# Side-chain replacements in a nanobody against a bacterial cytoplasmic protein

A helix-borne methionine, flexible and nonpolar, marks the binding site on the target, a bacterial cytoplasmic protein. The binder is a nanobody, and both chains are numbered sequentially. All structures and binding outcomes are computed, not measured.

Target: MQTPNTEKSPVELAAQDLFDFAVDREDIKAVLAALHPNAQTPRHTLEYELAILKIISVGWSLAYFLEHSPHKAALAENFWDGVREFSQTVSTTSGLMTGQNIDYFQILKDRLNTYVGAMNEKTDATEPAAVIGPEFARTCGNADDVFTVMTGARLFIATIGSVKSYLEEVKLR

Starting binder: QVQLVESGGGLVQAGGSLRLSCAASGSISYIIAMGWYRQAPGKQRELVAAIILYEEPHYADSVKGRFTLSRDNAKNTVYLQMNSLKPEDTAVYYCNVVTSRSYWGQGTQVTVSS

A model of the two together, with the target as the first chain:
Amino acid sequence: MQTPNTEKSPVELAAQDLFDFAVDREDIKAVLAALHPNAQTPRHTLEYELAILKIISVGWSLAYFLEHSPHKAALAENFWDGVREFSQTVSTTSGLMTGQNIDYFQILKDRLNTYVGAMNEKTDATEPAAVIGPEFARTCGNADDVFTVMTGARLFIATIGSVKSYLEEVKLR
Amino acid sequence: QVQLVESGGGLVQAGGSLRLSCAASGSISYIIAMGWYRQAPGKQRELVAAIILYEEPHYADSVKGRFTLSRDNAKNTVYLQMNSLKPEDTAVYYCNVVTSRSYWGQGTQVTVSS
Repeated sequence: MQTPNTEKSPVELAAQDLFDFAVDREDIKAVLAALHPNAQTPRHTLEYELAILKIISVGWSLAYFLEHSPHKAALAENFWDGVREFSQTVSTTSGLMTGQNIDYFQILKDRLNTYVGAMNEKTDATEPAAVIGPEFARTCGNADDVFTVMTGARLFIATIGSVKSYLEEVKLR
Repeated sequence: QVQLVESGGGLVQAGGSLRLSCAASGSISYIIAMGWYRQAPGKQRELVAAIILYEEPHYADSVKGRFTLSRDNAKNTVYLQMNSLKPEDTAVYYCNVVTSRSYWGQGTQVTVSS
């Protein structure tokens, strides 16, 4: 016996799982645990930008892997609704605790445009991770630091691989 | 549900130190903020220190330079090192963890005697 008002659809459940994955810190911790000690980017900068990169990579992956899926619009909408809600809470919390008025969702959108822009400037023969890594390092302020480049690339590769595997497992394509 | 376990309060002489800890457990997919508030008798609860996402800690002006907030992300734990304590720091200190909701600890008493 089901109560339709409290039960989530398969798309809503998948969007929740993808959102929970997008904001989870375990992959970021693992990538940073492997960081070379000579990396020039401060740890807090890496953590901040990796968290943003992970959310963006999940959202981008949905558009990419679901291009021909009847579930694309609904899944993407539910995922980004979750991100918007999360972003509002970040912004509100920052305002209440520190007095700083930030628009975290706008920060995410600006970074998405930055990464998509970098991918549009490269040839179609360039692997996405080879574009994302250097752009991540530029965003961190250390474009020439190969350890920062590798850190961004590794998180991106792991993230898109996990999303692809998940979408195949739940059969939403 | 998130559960918070606080420890480290007590009685200390002015000029002394205490270290508070707060461990968050339960169904935690993400943490937006972790930190400490305090409430002295007859006063409103006030922010002491907080870490929002991965940013550097933020401190109330009254504790800047004396208190240090740190976080162990692997354990979902936040610590408040309180040095150079003053009688004015006497309060109940509450751990606060923000996810999709705001969670509060039961509070721990810190008493700083002259």

## 1. Y30D, I52P

Binder Tyr30 rests against target Phe19, Val23 and Phe86, and binder Ile52 against target Ser94 and Met97. In the model, Y30D with I52P appears highly detrimental to binding. No reliable pose emerges. Aspartate may suit the nonpolar patch poorly, and proline may distort CDR2.

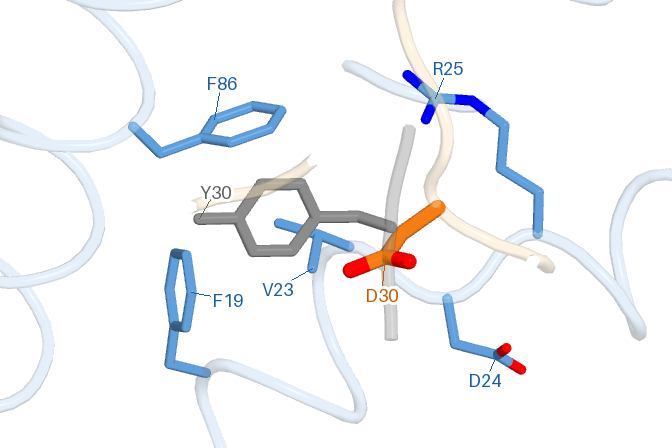
Y30D near target Phe19, Val23 and Phe86, with the old side chain gray, the new orange and target residues blue. Dashes in these pictures mark polar contacts in a single prediction; the discussion ignores those that don't recur across predictions.

## 2. S29R, N96Y

Binder Ser29, in CDR1, grazes target Asp20, Val23 and Asp24; binder Asn96, in CDR3, grazes target Met97. According to the prediction, the S29R/N96Y variant binds far better than the start, and it is carried forward.

Arg29 meets target Gln16 and forms a salt bridge with target Asp20. Tyr96 covers target Met97, which binder Ala33 and Ile52 release. Charge pairing and aromatic packing may both contribute.

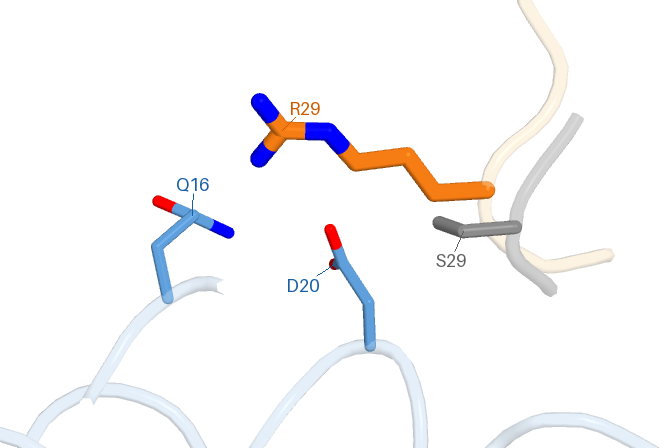
S29R beside target Gln16 and Asp20.

## 3. Y30D, A50M

Binder Tyr30 contacts target Phe19, Val23 and Phe86, and binder Ala50 contacts target Met97. With Y30D and A50M, predicted affinity falls far below the best design so far. The binder cannot be placed confidently. A second such result with Y30D suggests that CDR1 needs a ring here, although neither trial isolates it.

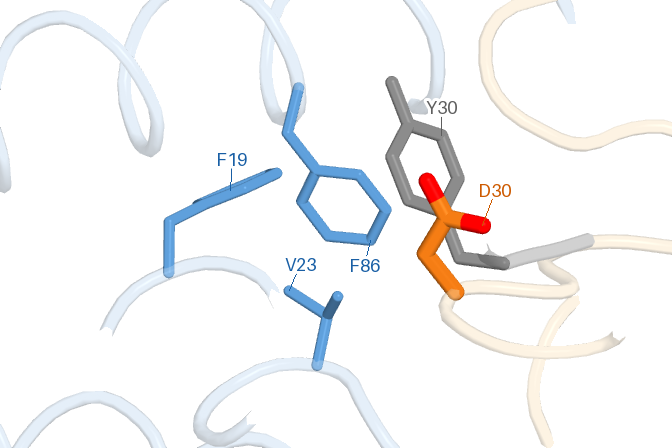
Y30D against target Phe19, Val23 and Phe86.

## 4. I32V, E55M

Binder Ile32 lies along a target helix at Phe86, Thr89, Val90 and Thr93; binder Glu55 touches target Tyr48. The computed effect of I32V with E55M is favorable, and both are kept.

Val32 loses target Phe86, while Met55 keeps target Tyr48 and adds Ile102 and Tyr104. Removing a charge beside these largely nonpolar residues may outweigh the lost contact.

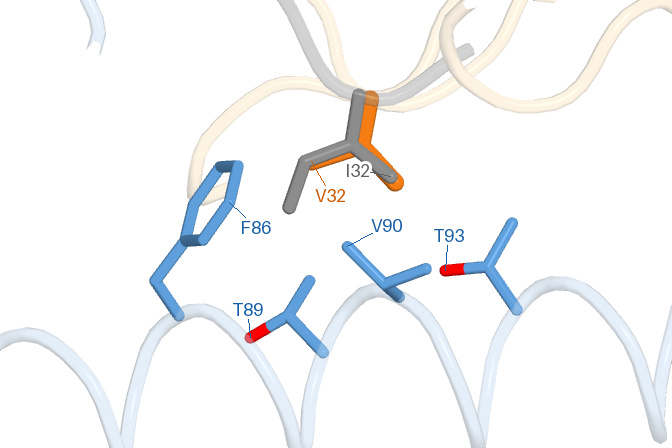
I32V along target Phe86, Thr89, Val90 and Thr93.

## 5. V32I, M34R, L53M, M55G

Binder Val32 touches target Thr89, Val90 and Thr93, while binder Met34 has no steady partner. In CDR2, Leu53 meets target Phe86, Val90 and Tyr104, and Met55 meets target Tyr48, Ile102 and Tyr104. Together, V32I, M34R, L53M and M55G appear beneficial to predicted binding, and all are carried forward.

Ile32 regains target Phe86, Met53 keeps leucine's partners, and Gly55 only brushes target Tyr48. Binder Arg29 gains a backbone hydrogen bond with target Arg25, while binder Arg34 brings a like charge near that residue. These mixed changes do not clearly explain the gain.

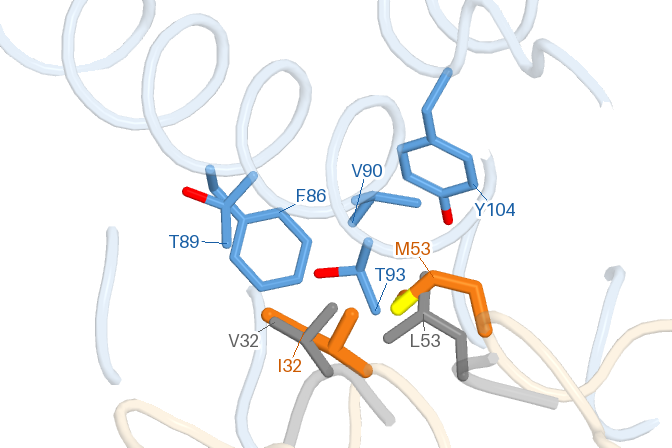
V32I and L53M near target Phe86, Val90, Thr93 and Tyr104.

## 6. A33S, Y54S

Binder Ala33 touches target Met97, and binder Tyr54 lies over target Glu47 and Ala51. The A33S/Y54S variant is predicted to bind far worse than the best design so far. Its pose is uncertain; small polar serines probably substitute poorly for a methyl group and a broad ring.

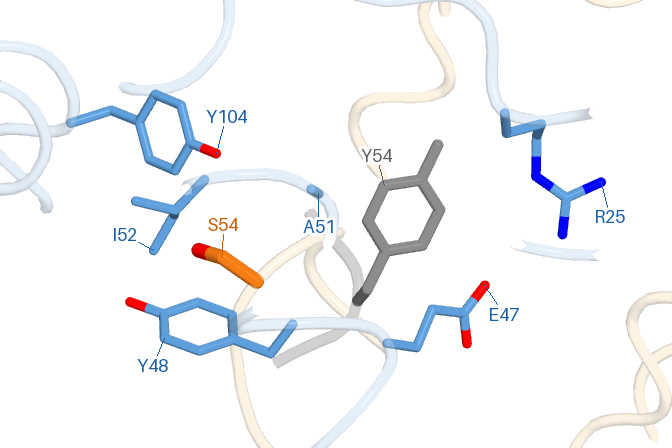
Y54S, laid onto the earlier design's pose, near target Glu47, Tyr48 and Ala51.

## 7. I52V, Y96K

Binder Ile52 contacts target Ser94, Thr98 and Ile102, and binder Tyr96 covers target Met97. With I52V and Y96K, predicted affinity diminishes. Val52 retains only target Ser94, and Lys96 scarcely reaches Met97, so reduced packing at either position may be responsible.

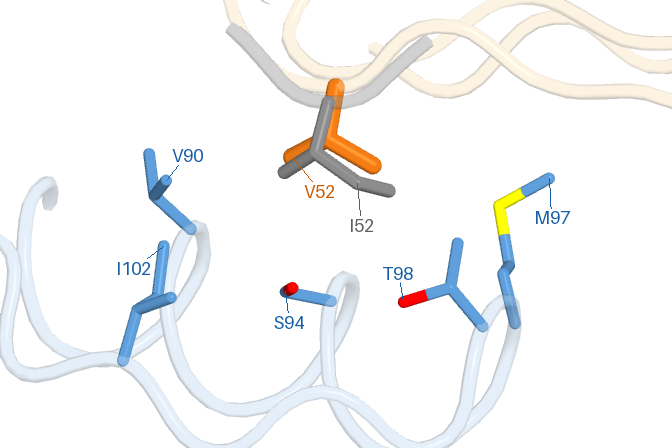
I52V among target Ser94, Met97, Thr98 and Ile102.

## 8. I52L, Y96I

Binder Ile52 again starts against target Ser94, Thr98 and Ile102, and binder Tyr96 against target Met97. The modelled effect of I52L with Y96I is strongly detrimental.

Leu52 keeps only target Ser94. Ile96 hardly meets target Met97, which also loses binder Ala33 and Tyr37. Both replacements are hydrophobic, so shape probably matters too.

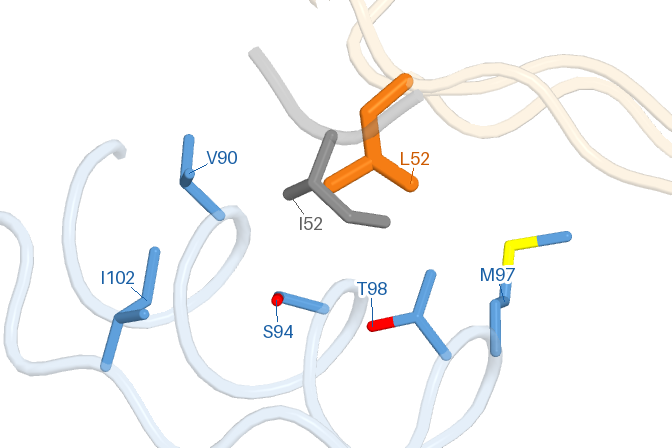
I52L among target Ser94, Met97, Thr98 and Ile102.

## 9. Y30F, I52V, Y54F, V98A

Binder Tyr30 touches target Val23 and Phe86; binder Ile52, target Ser94, Thr98 and Ile102; binder Tyr54, target Glu47 and Ala51; and binder Val98, target Thr93. Combined, Y30F, I52V, Y54F and V98A appear highly detrimental to predicted binding. No dependable pose results. Each replacement trims a side chain, and small losses may accumulate.

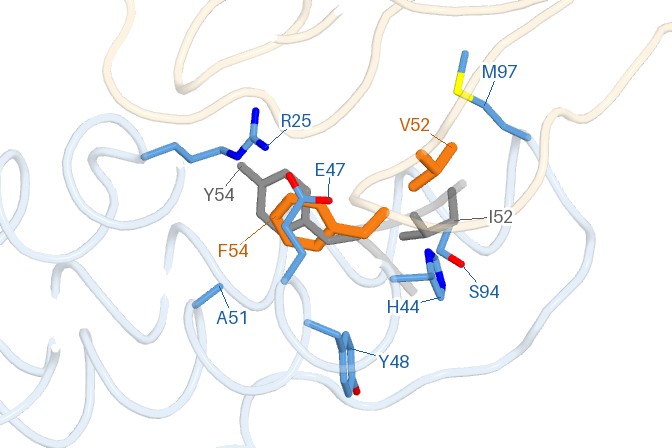
Y54F and I52V near target Glu47, Ala51, Ser94 and Met97.

## 10. Y30R, M53A

Binder Tyr30 meets target Val23 and Phe86, and binder Met53 meets target Phe86, Val90 and Tyr104. According to the prediction, the Y30R/M53A variant binds far worse. Its placement is unresolved, plausibly because a charge and a truncation both strip nonpolar cover from target Phe86.

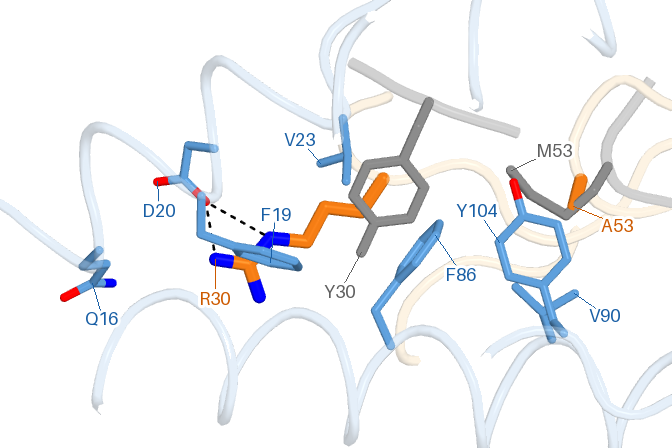
Y30R and M53A near target Val23, Phe86, Val90 and Tyr104.

## 11. R29K, I32F, A33K, Y96E

Binder Arg29 now pairs with target Asp24 and the Arg25 backbone. Binder Ile32 lines the target helix from Phe86 to Thr93, and binder Ala33 and Tyr96 touch target Met97. With R29K, I32F, A33K and Y96E, predicted affinity drops sharply.

No trustworthy pose is found. Phenylalanine may crowd the helix, and charged side chains are probably poor neighbors for the methionine.

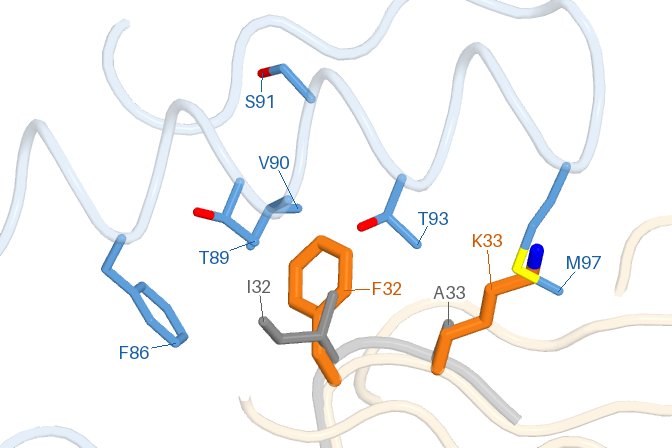
I32F and A33K, laid onto the earlier design's pose, near target Phe86, Val90 and Met97.

## 12. I32T, R34K, I52M, M53A

Binder Ile32 and Met53 share target Phe86 and Val90, binder Arg34 sits near target Arg25, and binder Ile52 contacts target Ser94, Thr98 and Ile102. The computed effect of I32T, R34K, I52M and M53A is strongly detrimental. The pose is unreliable, perhaps because threonine and alanine thin the hydrophobic surface facing the helix.

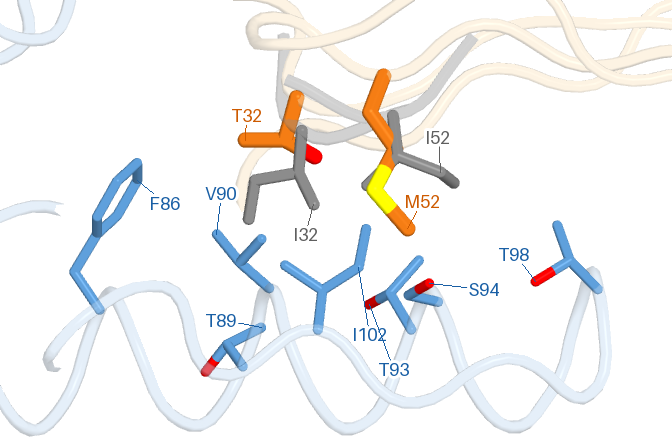
I52M and I32T, laid onto the earlier design's pose, near target Phe86, Val90, Ser94 and Thr98.

## 13. M53L, Y96N

Binder Met53 touches target Phe86, Val90 and Tyr104, and binder Tyr96 touches target Met97. Restoring the starting residues through M53L and Y96N appears highly detrimental in the model.

Leu53 misses target Phe86, and Asn96 only skims Met97. Leucine reaches Phe86 in an earlier design, so the lost tyrosine is a plausible cause, though not an isolated one.

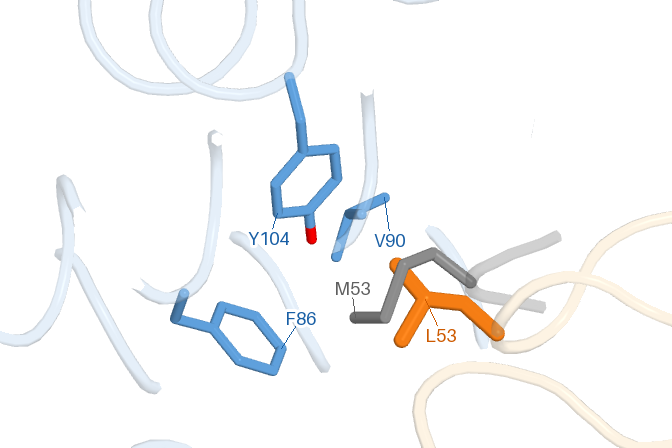
M53L beside target Phe86, Val90 and Tyr104.

## 14. I52M, M53F

Binder Ile52 contacts target Ser94, Thr98 and Ile102; binder Met53 contacts target Phe86, Val90 and Tyr104. The I52M/M53F variant is predicted to bind far worse than the best design so far.

Met52 trades target Ile102 for Val90 and Thr93, and Phe53 trades target Phe86 for Arg25. Binder Arg29 loses its backbone hydrogen bond, and framework Tyr37 leaves target Met97. The reshaped CDR2 may shift the whole binder.

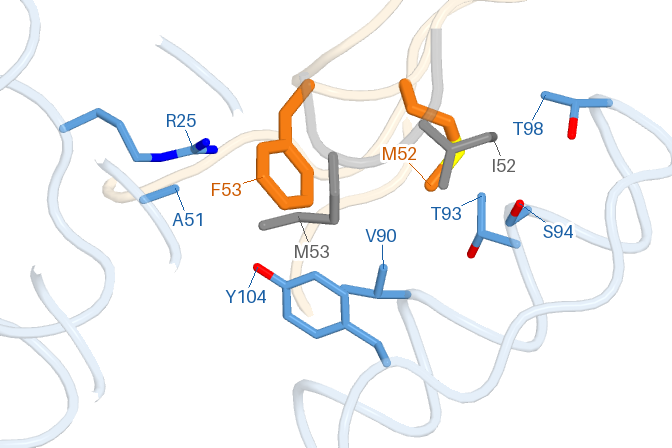
I52M and M53F near target Arg25, Val90, Ser94 and Tyr104.

## 15. R34M, Y54F

Binder Arg34 lies near target Arg25, and binder Tyr54 rests on target Glu47 and Ala51. With R34M and Y54F, expected affinity diminishes.

Met34 removes the like-charge pairing, and Phe54 adds target Arg25 and Tyr48, so local contacts do not explain the decline. It may arise elsewhere, as binder Ile52 leaves target Thr98 and binder Arg71 no longer leans on target His44.

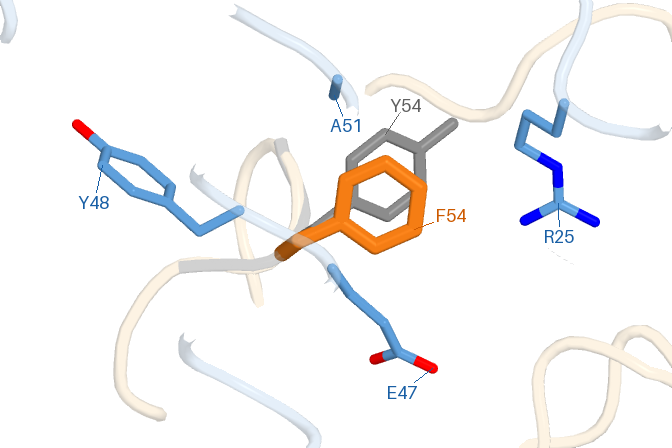
Y54F beside target Arg25, Glu47, Tyr48 and Ala51.

## 16. Y54N, Y96G

Binder Tyr54 covers target Glu47 and Ala51, and binder Tyr96 covers target Met97. The predicted effect of Y54N with Y96G is strongly detrimental. Asn54 keeps only target Glu47, and Gly96 has no steady contact. Binder Ile52 moves from target Ile102 to Met97, apparently without compensating for the missing rings.

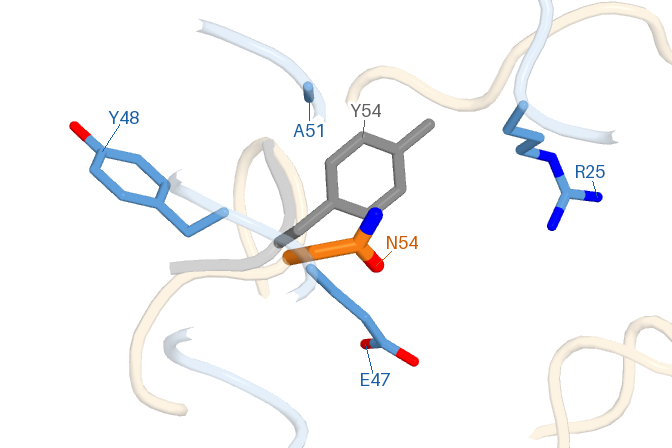
Y54N beside target Arg25, Glu47, Tyr48 and Ala51.

## What the target wants

The best design overall comes from trial 5. It carries S29R, M34R, L53M, E55G and N96Y, and is predicted to bind far better than the start, with a confidently modelled interface.

Final binder: QVQLVESGGGLVQAGGSLRLSCAASGSIRYIIARGWYRQAPGKQRELVAAIIMYGEPHYADSVKGRFTLSRDNAKNTVYLQMNSLKPEDTAVYYCYVVTSRSYWGQGTQVTVSS

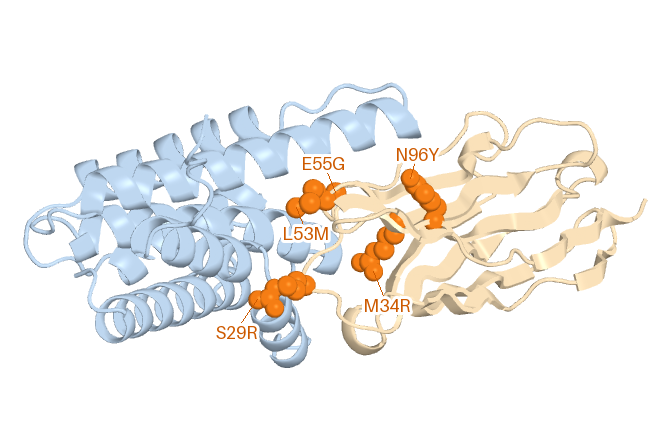
The final complex, with the target pale blue, the binder pale orange and side chains that differ from the start as orange spheres.

The predictions favor a closely fitted, largely nonpolar interface, although every trial combines replacements, so individual preferences are inferred. Binder Tyr30, Ile32 and Met53 supply aromatic and aliphatic cover for target Phe86. Isoleucine at binder position 52 spans target Ser94, Thr98 and Ile102. Tyrosine is favored at binder position 96, over target Met97, and at binder position 54, over target Glu47 and Ala51.

On the polar side, the predictions favor binder Arg29 near target Asp20 or Asp24, and an uncharged binder position 55. They disfavor charges facing the nonpolar patches, small substitutes for the tyrosines, and even conservative reshaping of binder Ile52.